# A minibinder against a Naegleria GMP phosphodiesterase delta subunit domain

The starting design is a 76-residue minibinder that lays a strand and two helices against its target, a GMP phosphodiesterase delta subunit domain-containing protein from Naegleria. All structures here are computed, so every effect on binding is a prediction, not a measurement.

Target sequence: MSSQDVLKIEKMKMASKSKILWESDWSNHTFSEINKGEIAIKIPKEILQCKQVQREIVFSCVQPLKNLSLVQLVKLNGQDIERWDFDFGFVIPNSVNSWESVIEAAKEGTIGPEILSGNVTIDTAFYDGDKLVASNRVRVYYV

Starting binder: ERTVEEVEEETDGRSKRTRIERDGGKVRRSVTERQRSKNFPLFFLVFLIGFLMLMSDYLSPDEIEEFLREVIKELQ

The predicted pose of the binder on its target:
Amino acid sequence: MSSQDVLKIEKMKMASKSKILWESDWSNHTFSEINKGEIAIKIPKEILQCKQVQREIVFSCVQPLKNLSLVQLVKLNGQDIERWDFDFGFVIPNSVNSWESVIEAAKEGTIGPEILSGNVTIDTAFYDGDKLVASNRVRVYYV
Amino acid sequence: ERTVEEVEEETDGRSKRTRIERDGGKVRRSVTERQRSKNFPLFFLVFLIGFLMLMSDYLSPDEIEEFLREVIKELQ
């Protein structure tokens, strides 16, 4: 047992409307508990046209987790504009765990990439109950 | 002996399905959650970028940017 809990992502898959867009075997990767501050990323603006996205991760942990959850906060100029709470629950140690999340876009309203670029941050955090396991912040530039 | 337990919860626009499968001492637990964005479309990115940057000291922003371009090609 290491000096910290290790949540190991073994596989990740992304899809839209059941079409697999990407999948990768991550069996040699572990979560970082480091809060790295804000990281900038540039992305193609065409991604804003997606209407549904789903993500599945397959993971394990060597220790039980009492209540694994994930919070993602989207902020525009520091103001929360979207919050998603995902609640996996109990993690059986050394078992195979699959967590699928599906988000569908609302039909109304599209903020243009000019308003969003450089002004959007995404805060992501994993918790076990009230204990923070890992977190980061990503600032997005649409190009 | 293989057993399967499944619980499903639904509310307006949200659903969660939890499944536990036990087979010869192997245990698999699956959770599927579906919900709708209320403030539209920061969609694809929240799931992917947040996870990738959180999961890996090994991926740079440039590598993630290249990956995202390939994903967009698949969508078109």

The binder's third strand pairs with the target's strand from Val96 to Glu104, while its second strand reaches target Asp85 and Asp87. Helix 1 sets hydrophobic side chains among target residues such as Val53, Val74 and Trp84. Helix 2 lies across target Leu21, Trp22 and the stretch from Ile41 to Pro44.

Every change is in the binder, and each mutant is compared with the parent, the best design up to that point.

## The target's tryptophans and the strand edge

Tyr58Phe removes the hydroxyl from a loop residue resting against target His29. The result is parity in predicted affinity, and the parent stays. The phenylalanine keeps His29 and adds target Trp26, so the ring seems to suffice here without the hydroxyl.

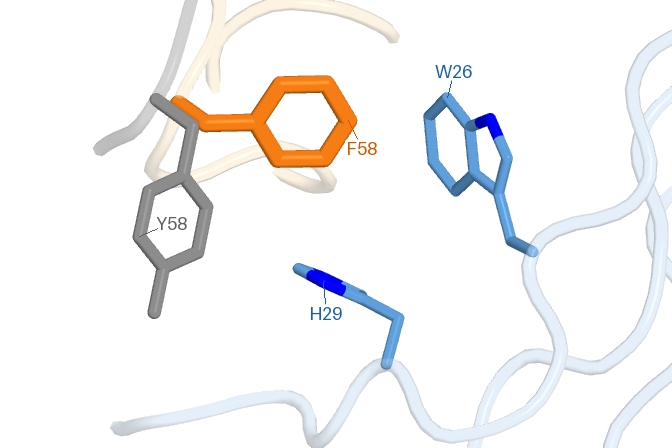
Tyr58Phe beside target Trp26 and His29, with the old side chain gray, the new one orange and the target's residues blue. Only one of the repeated predictions is pictured each time, with dashes for its possible hydrogen bonds; only those that persist from model to model count as bonds in the text.

Phe67Ile replaces a helix 2 ring that leans on target Trp22. It does essentially nothing to predicted binding and is not kept. Isoleucine still reaches Trp22, suggesting that this contact does not need an aromatic partner.

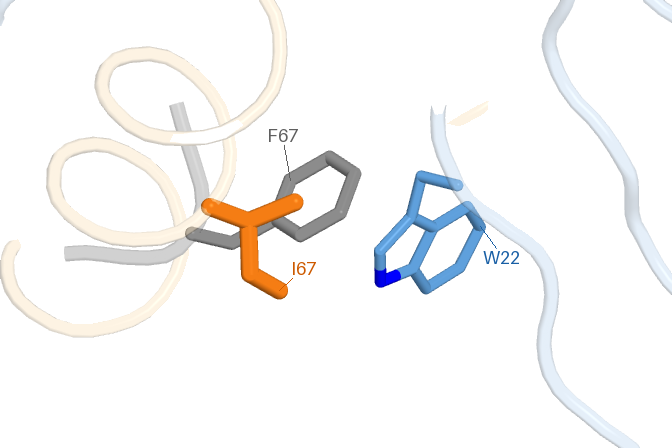
Phe67Ile next to target Trp22.

Arg29Gln + Phe51Lys alters a strand arginine that hydrogen-bonds to the backbone of target Phe88 and Phe90, and a helix 1 ring touching target Met12. The pair lowers predicted affinity and is dropped. Gln29 bonds to the backbone of target Phe90 and Ile92, while Lys51 bonds to target Ser24 and lies among Met12, Trp22 and Trp26. A charge in such greasy surroundings is a plausible cost, but neither change is tested alone.

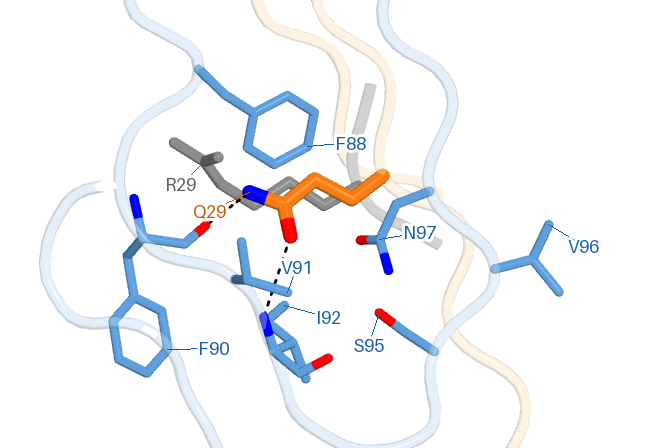
Arg29Gln near target Phe88, Phe90 and Ile92.

## The start of helix 1 and the strand leading to it

Leu42Glu + Tyr58Phe combines a change to a helix 1 leucine touching target Val74 with the earlier one beside target His29. This mutant brings a gain in predicted affinity and becomes the parent. Glu42 meets target Thr110 and Leu116 and hydrogen-bonds to the Ile111 backbone, while binder Phe43 takes over the Val74 contact. Since Tyr58Phe alone was neutral, the gain probably depends on position 42, where a polar tip may suit the target's loop.

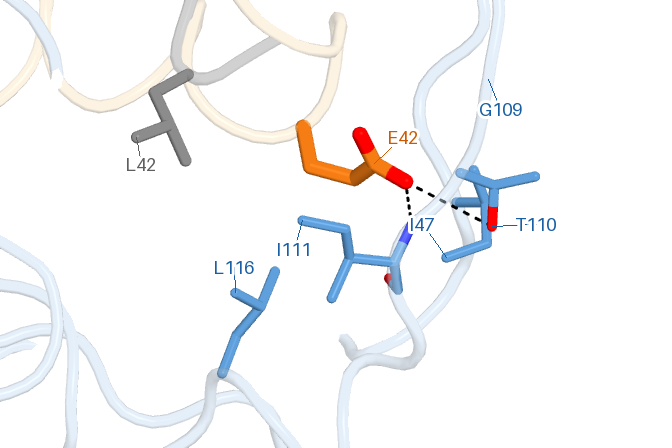
Leu42Glu near target Thr110, Ile111 and Leu116, with the old binder laid onto the new pose.

Val27Met alters the start of the third strand, where valine touches target Ser95 and pairs with the Val96 backbone. It weakens predicted binding, so valine stays. Methionine reaches target Ile92 and makes a backbone bond to Ser95, but the Val96 pairing disappears. A β-branched residue may hold this end of the strand in place better.

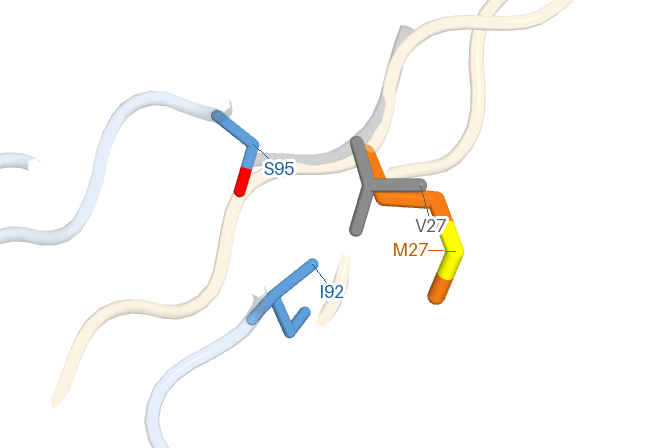
Val27Met beside target Ile92 and Ser95.

Gln35Arg replaces a strand residue that hydrogen-bonds to the backbone of target Asp85. It lowers predicted affinity and is set aside. Arginine keeps that bond and the strand pairing, and lies against target Trp84 and Phe86. The local contacts show no obvious fault, though a charge may be poorly accommodated beside those rings.

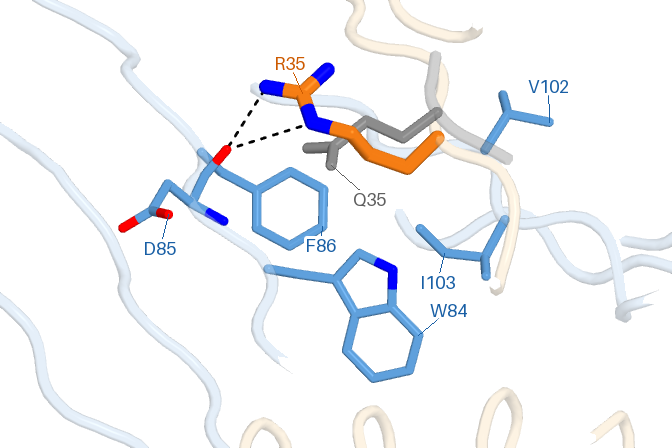
Gln35Arg among target Trp84, Asp85 and Phe86.

Glu42Lys reverses the charge of the residue touching target Thr110, Ile111 and Leu116. The outcome is a gain in predicted affinity, and lysine is carried forward. It contacts target Gly112, while binder Phe40 moves from target Ile111 to Gln52 and Val53, and binder Lys16 forms a salt bridge with target Asp87. With no salt bridge of its own, Lys42 may help by letting this region reseat.

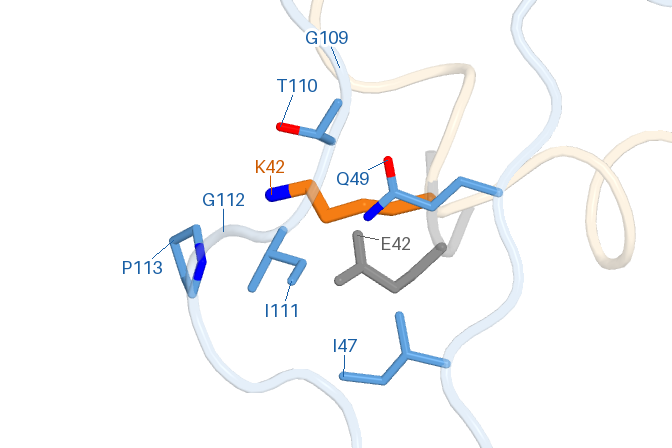
Glu42Lys at the target loop containing Thr110, Ile111 and Gly112.

Ser37Glu + Pro61His changes a strand serine that hydrogen-bonds to target Glu82 and Trp84, and a helix 2 proline with no steady target contact. Predicted binding falls sharply, and the parent stands. Glu37 loses both side-chain bonds and the backbone pairing with target Ala106, while His61 only grazes target Ala40 and Ile41. A larger, acidic residue near Glu82 is the likelier culprit, although the histidine cannot be cleared.

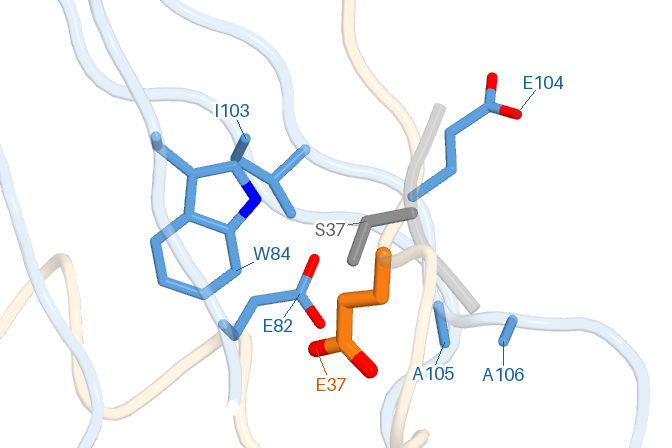
Ser37Glu near target Glu82, Trp84 and Ala106.

Lys42Arg + Glu74Asp alters the lysine at target Gly112 and a helix 2 glutamate that touches target Leu21 and forms a salt bridge with Lys19. Together they lower predicted affinity greatly and are discarded. Arg42 turns to target Gln49, and the shorter Asp74 keeps only a backbone bond to Lys19. Binder Phe40 also leaves target Gln52 and Val53. Both changes conserve charge, so reach and shape probably matter at one site or both.

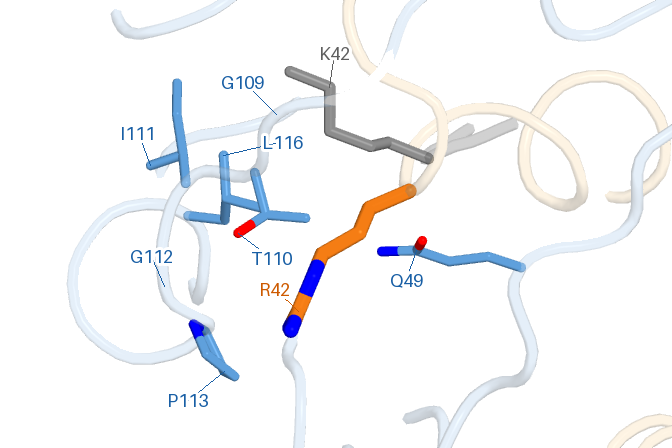
Lys42Arg near target Gln49 and Gly112.

## Helix 2 and the contacts around target Asp87

Phe67Ile comes up again, now in a parent where the ring touches target Met14 as well as Trp22. This time it gives a gain in predicted affinity and is kept. Isoleucine retains only Trp22, but binder Gln35, Phe40 and Lys42 pick up target Trp84, Cys50 and Ile47, respectively. The smaller side chain may let the binder settle differently, and a change that is neutral in one parent need not be so in another.

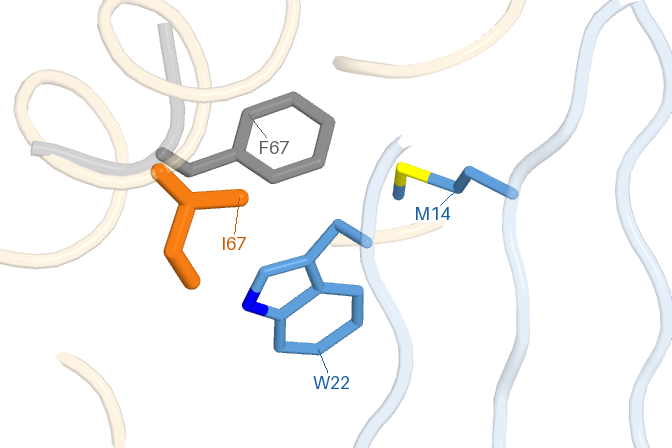
Phe67Ile beside target Met14 and Trp22.

Glu33Tyr replaces a mid-strand residue that lies against target Phe86 and Asp87 and hydrogen-bonds to Trp99 and the Asp87 backbone. It reduces predicted binding, so glutamate remains. Tyrosine preserves the strand pairing but loses the Trp99 bond, and binder Gln35 loses its hold on target Trp84 and Asp85. The ring probably disturbs a closely fitted polar network.

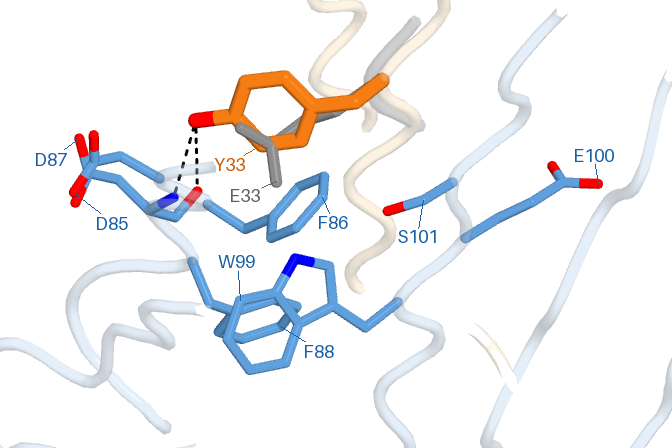
Glu33Tyr among target Phe86, Asp87 and Trp99.

Leu75Tyr enlarges a residue at the end of helix 2 that touches target Leu21 and Cys50. Predicted affinity goes down, and the change is rejected. Tyrosine keeps both contacts, adds target Ser16 and bonds to the Lys51 backbone. Those additions do not explain the loss, which may come from shifts elsewhere, such as binder Asn39 losing its hydrogen bond to target Glu82.

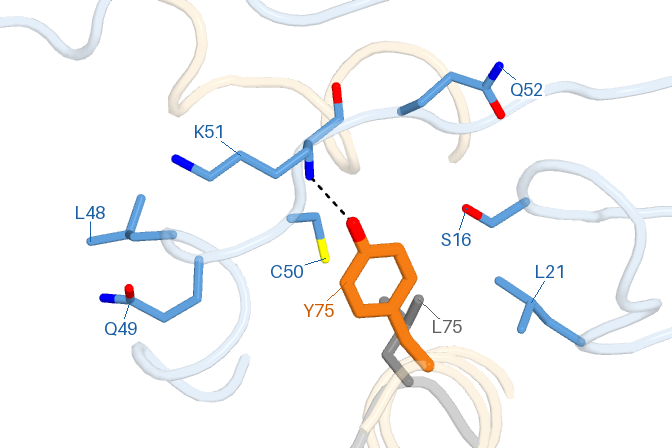
Leu75Tyr near target Ser16, Leu21, Cys50 and Lys51.

Arg14Lys alters a second-strand residue that hydrogen-bonds to the backbone of target Asp85. Predicted affinity is level with the parent, which is retained. Lysine keeps the bond and adds a salt bridge to target Asp87, perhaps worth little because water competes for such pairs.

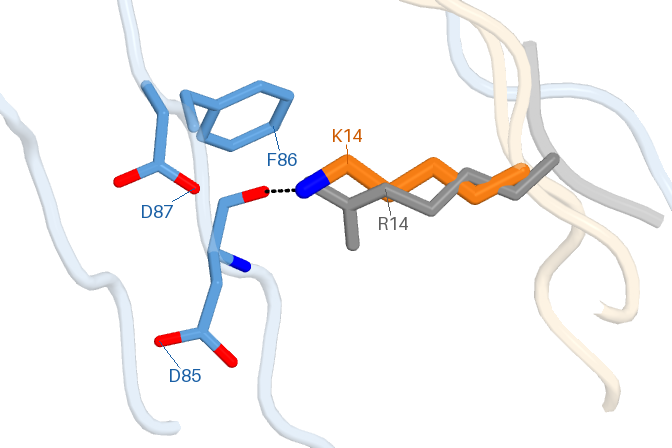
Arg14Lys beside target Asp85 and Asp87.

Glu65Gln neutralizes a helix 2 residue that touches target Ile41 and Lys42 and bonds to the latter's backbone. It does essentially nothing to predicted binding and is not adopted. Glutamine keeps the Ile41 contact and the hydrogen bond, so the charge appears dispensable.

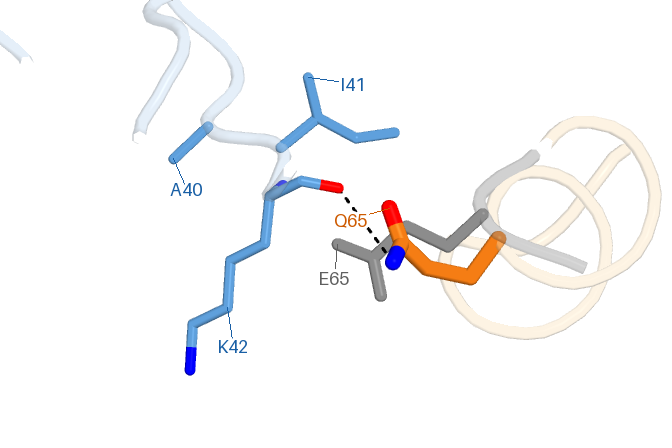
Glu65Gln next to target Ile41 and Lys42.

## Along the paired strand

Val31Trp puts a large ring where valine sits against target Phe88 and Trp99. It lowers predicted affinity steeply, and valine stays. Tryptophan keeps those contacts and extends to target Asp87, but binder Glu33 loses its bond to target Trp99, and binder Lys16 its bond to the Asp87 backbone. The ring seems to crowd out its neighbors.

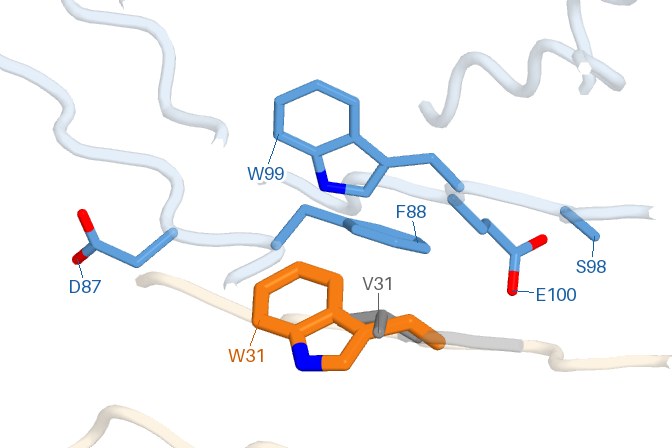
Val31Trp near target Asp87, Phe88 and Trp99.

Arg34Met + Leu45Phe changes a strand arginine that touches target Val102 and forms a salt bridge with Glu104, and a helix 1 leucine against target Ile43. The mutant shows a loss in predicted affinity and is dropped. Met34 touches both of the arginine's partners but cannot make the salt bridge, while Phe45 moves to target Ile47, Cys50 and Val53. Either the lost charge pair or the displaced helix contact could be responsible.

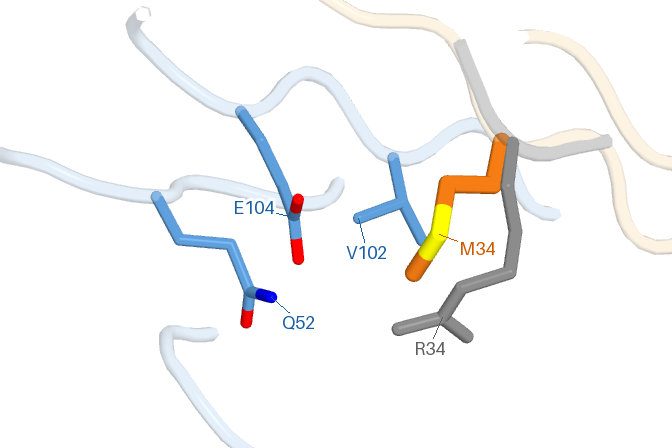
Arg34Met beside target Val102 and Glu104.

Ser37Val + Gln76Met replaces the serine bonded to target Glu82 and the terminal glutamine, which only brushes target Glu46 and Leu48. Predicted binding hardly moves, and the parent is unchanged. Val37 trades the Glu82 bond for contact with target Trp84 and Ile103 and keeps its backbone pairing, while Met76 stays peripheral. Set beside the glutamate mutant, this suggests that position 37 needs a small, uncharged residue more than a hydroxyl.

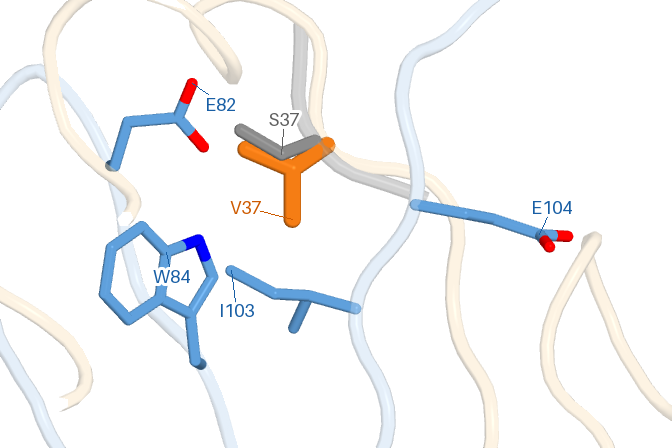
Ser37Val near target Glu82, Trp84 and Ile103.

Arg29Thr shortens the arginine that touches target Phe88 and bonds to the backbone there and at Phe90. It raises predicted affinity, making this mutant the parent. Threonine gives up those side-chain bonds but keeps the Phe88 contact and the pairing with target Val96 and Ser98. Its β-branched shape favors a strand, an advantage the earlier glutamine lacked, and that may outweigh the lost bonds.

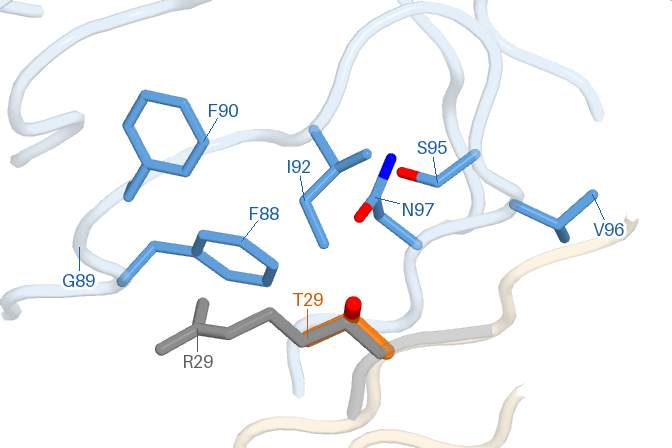
Arg29Thr beside target Phe88, Phe90 and Val96.

Glu33Pro replaces the glutamate that bonds to target Trp99 and pairs with the backbone of Glu100 and Val102. The predicted loss of affinity is severe, and the parent stays. The mutant cannot be placed on the target with confidence, so its contacts are uncertain. Proline has no backbone NH and probably breaks the pairing, besides giving up the Trp99 bond as tyrosine did.

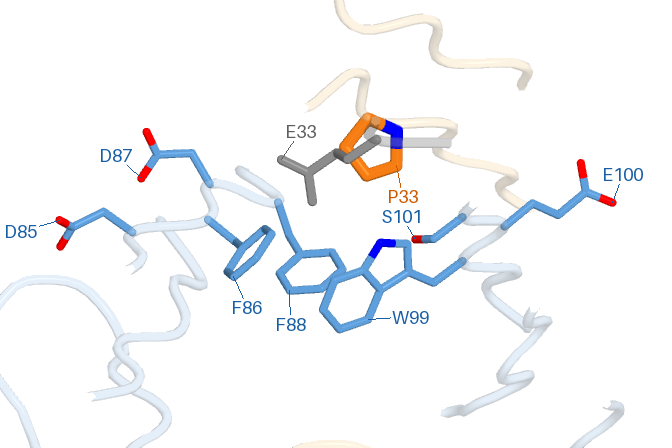
Glu33Pro near target Asp87, Trp99 and Glu100.

## The resulting complex

The best design carries Arg29Thr + Leu42Lys + Tyr58Phe + Phe67Ile. It is predicted to bind far better than the starting design, and its interface is modeled with confidence.

Final binder: ERTVEEVEEETDGRSKRTRIERDGGKVRTSVTERQRSKNFPKFFLVFLIGFLMLMSDFLSPDEIEEILREVIKELQ

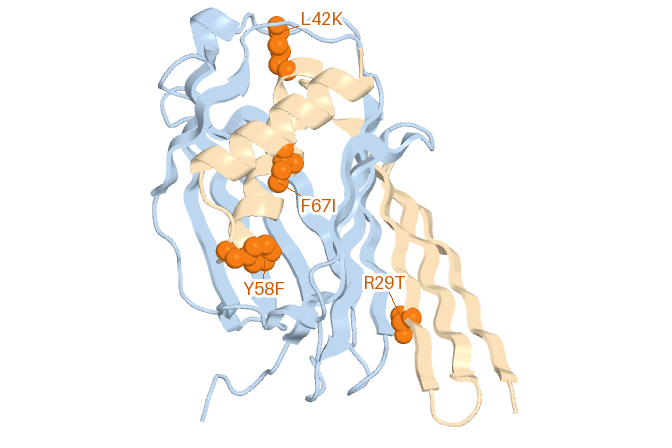
The whole final complex, with the target pale blue, the binder pale orange and the side chains that differ from the start as orange spheres.

## What this target wants

The predictions favor an unbroken strand paired with target Val96 through Ala106. On the binder, that means compact β-branched residues at 27, 29 and 31, glutamate at 33 to bond with target Trp99, glutamine at 35, and a small, uncharged residue at 37. Proline within this strand, large rings at 31 or 33, methionine at 27 and arginine at 35 are all disfavored.

Helix 1 supplies a broad hydrophobic surface, with binder Phe43, Phe47, Phe51 and Met55 against target residues such as Trp84, Val53, Met12 and Trp26, though none of these is tested singly. At binder position 42, facing the target loop around Gly112, lysine is favored over glutamate and leucine. On helix 2, the predictions prefer the aliphatic Ile67 and Leu75 to rings against target Trp22 and Leu21.

Binder Arg34 and Glu74 are worth keeping for their salt bridges to target Glu104 and Lys19, with the caveat that each was replaced only in a double mutant. The same caveat applies to avoiding glutamate at 37, arginine at 42 and lysine at 51. Binder positions 14, 58 and 65 tolerate conservative changes. Added contacts alone are a poor guide, since several larger side chains touch more of the target yet are predicted to bind less well.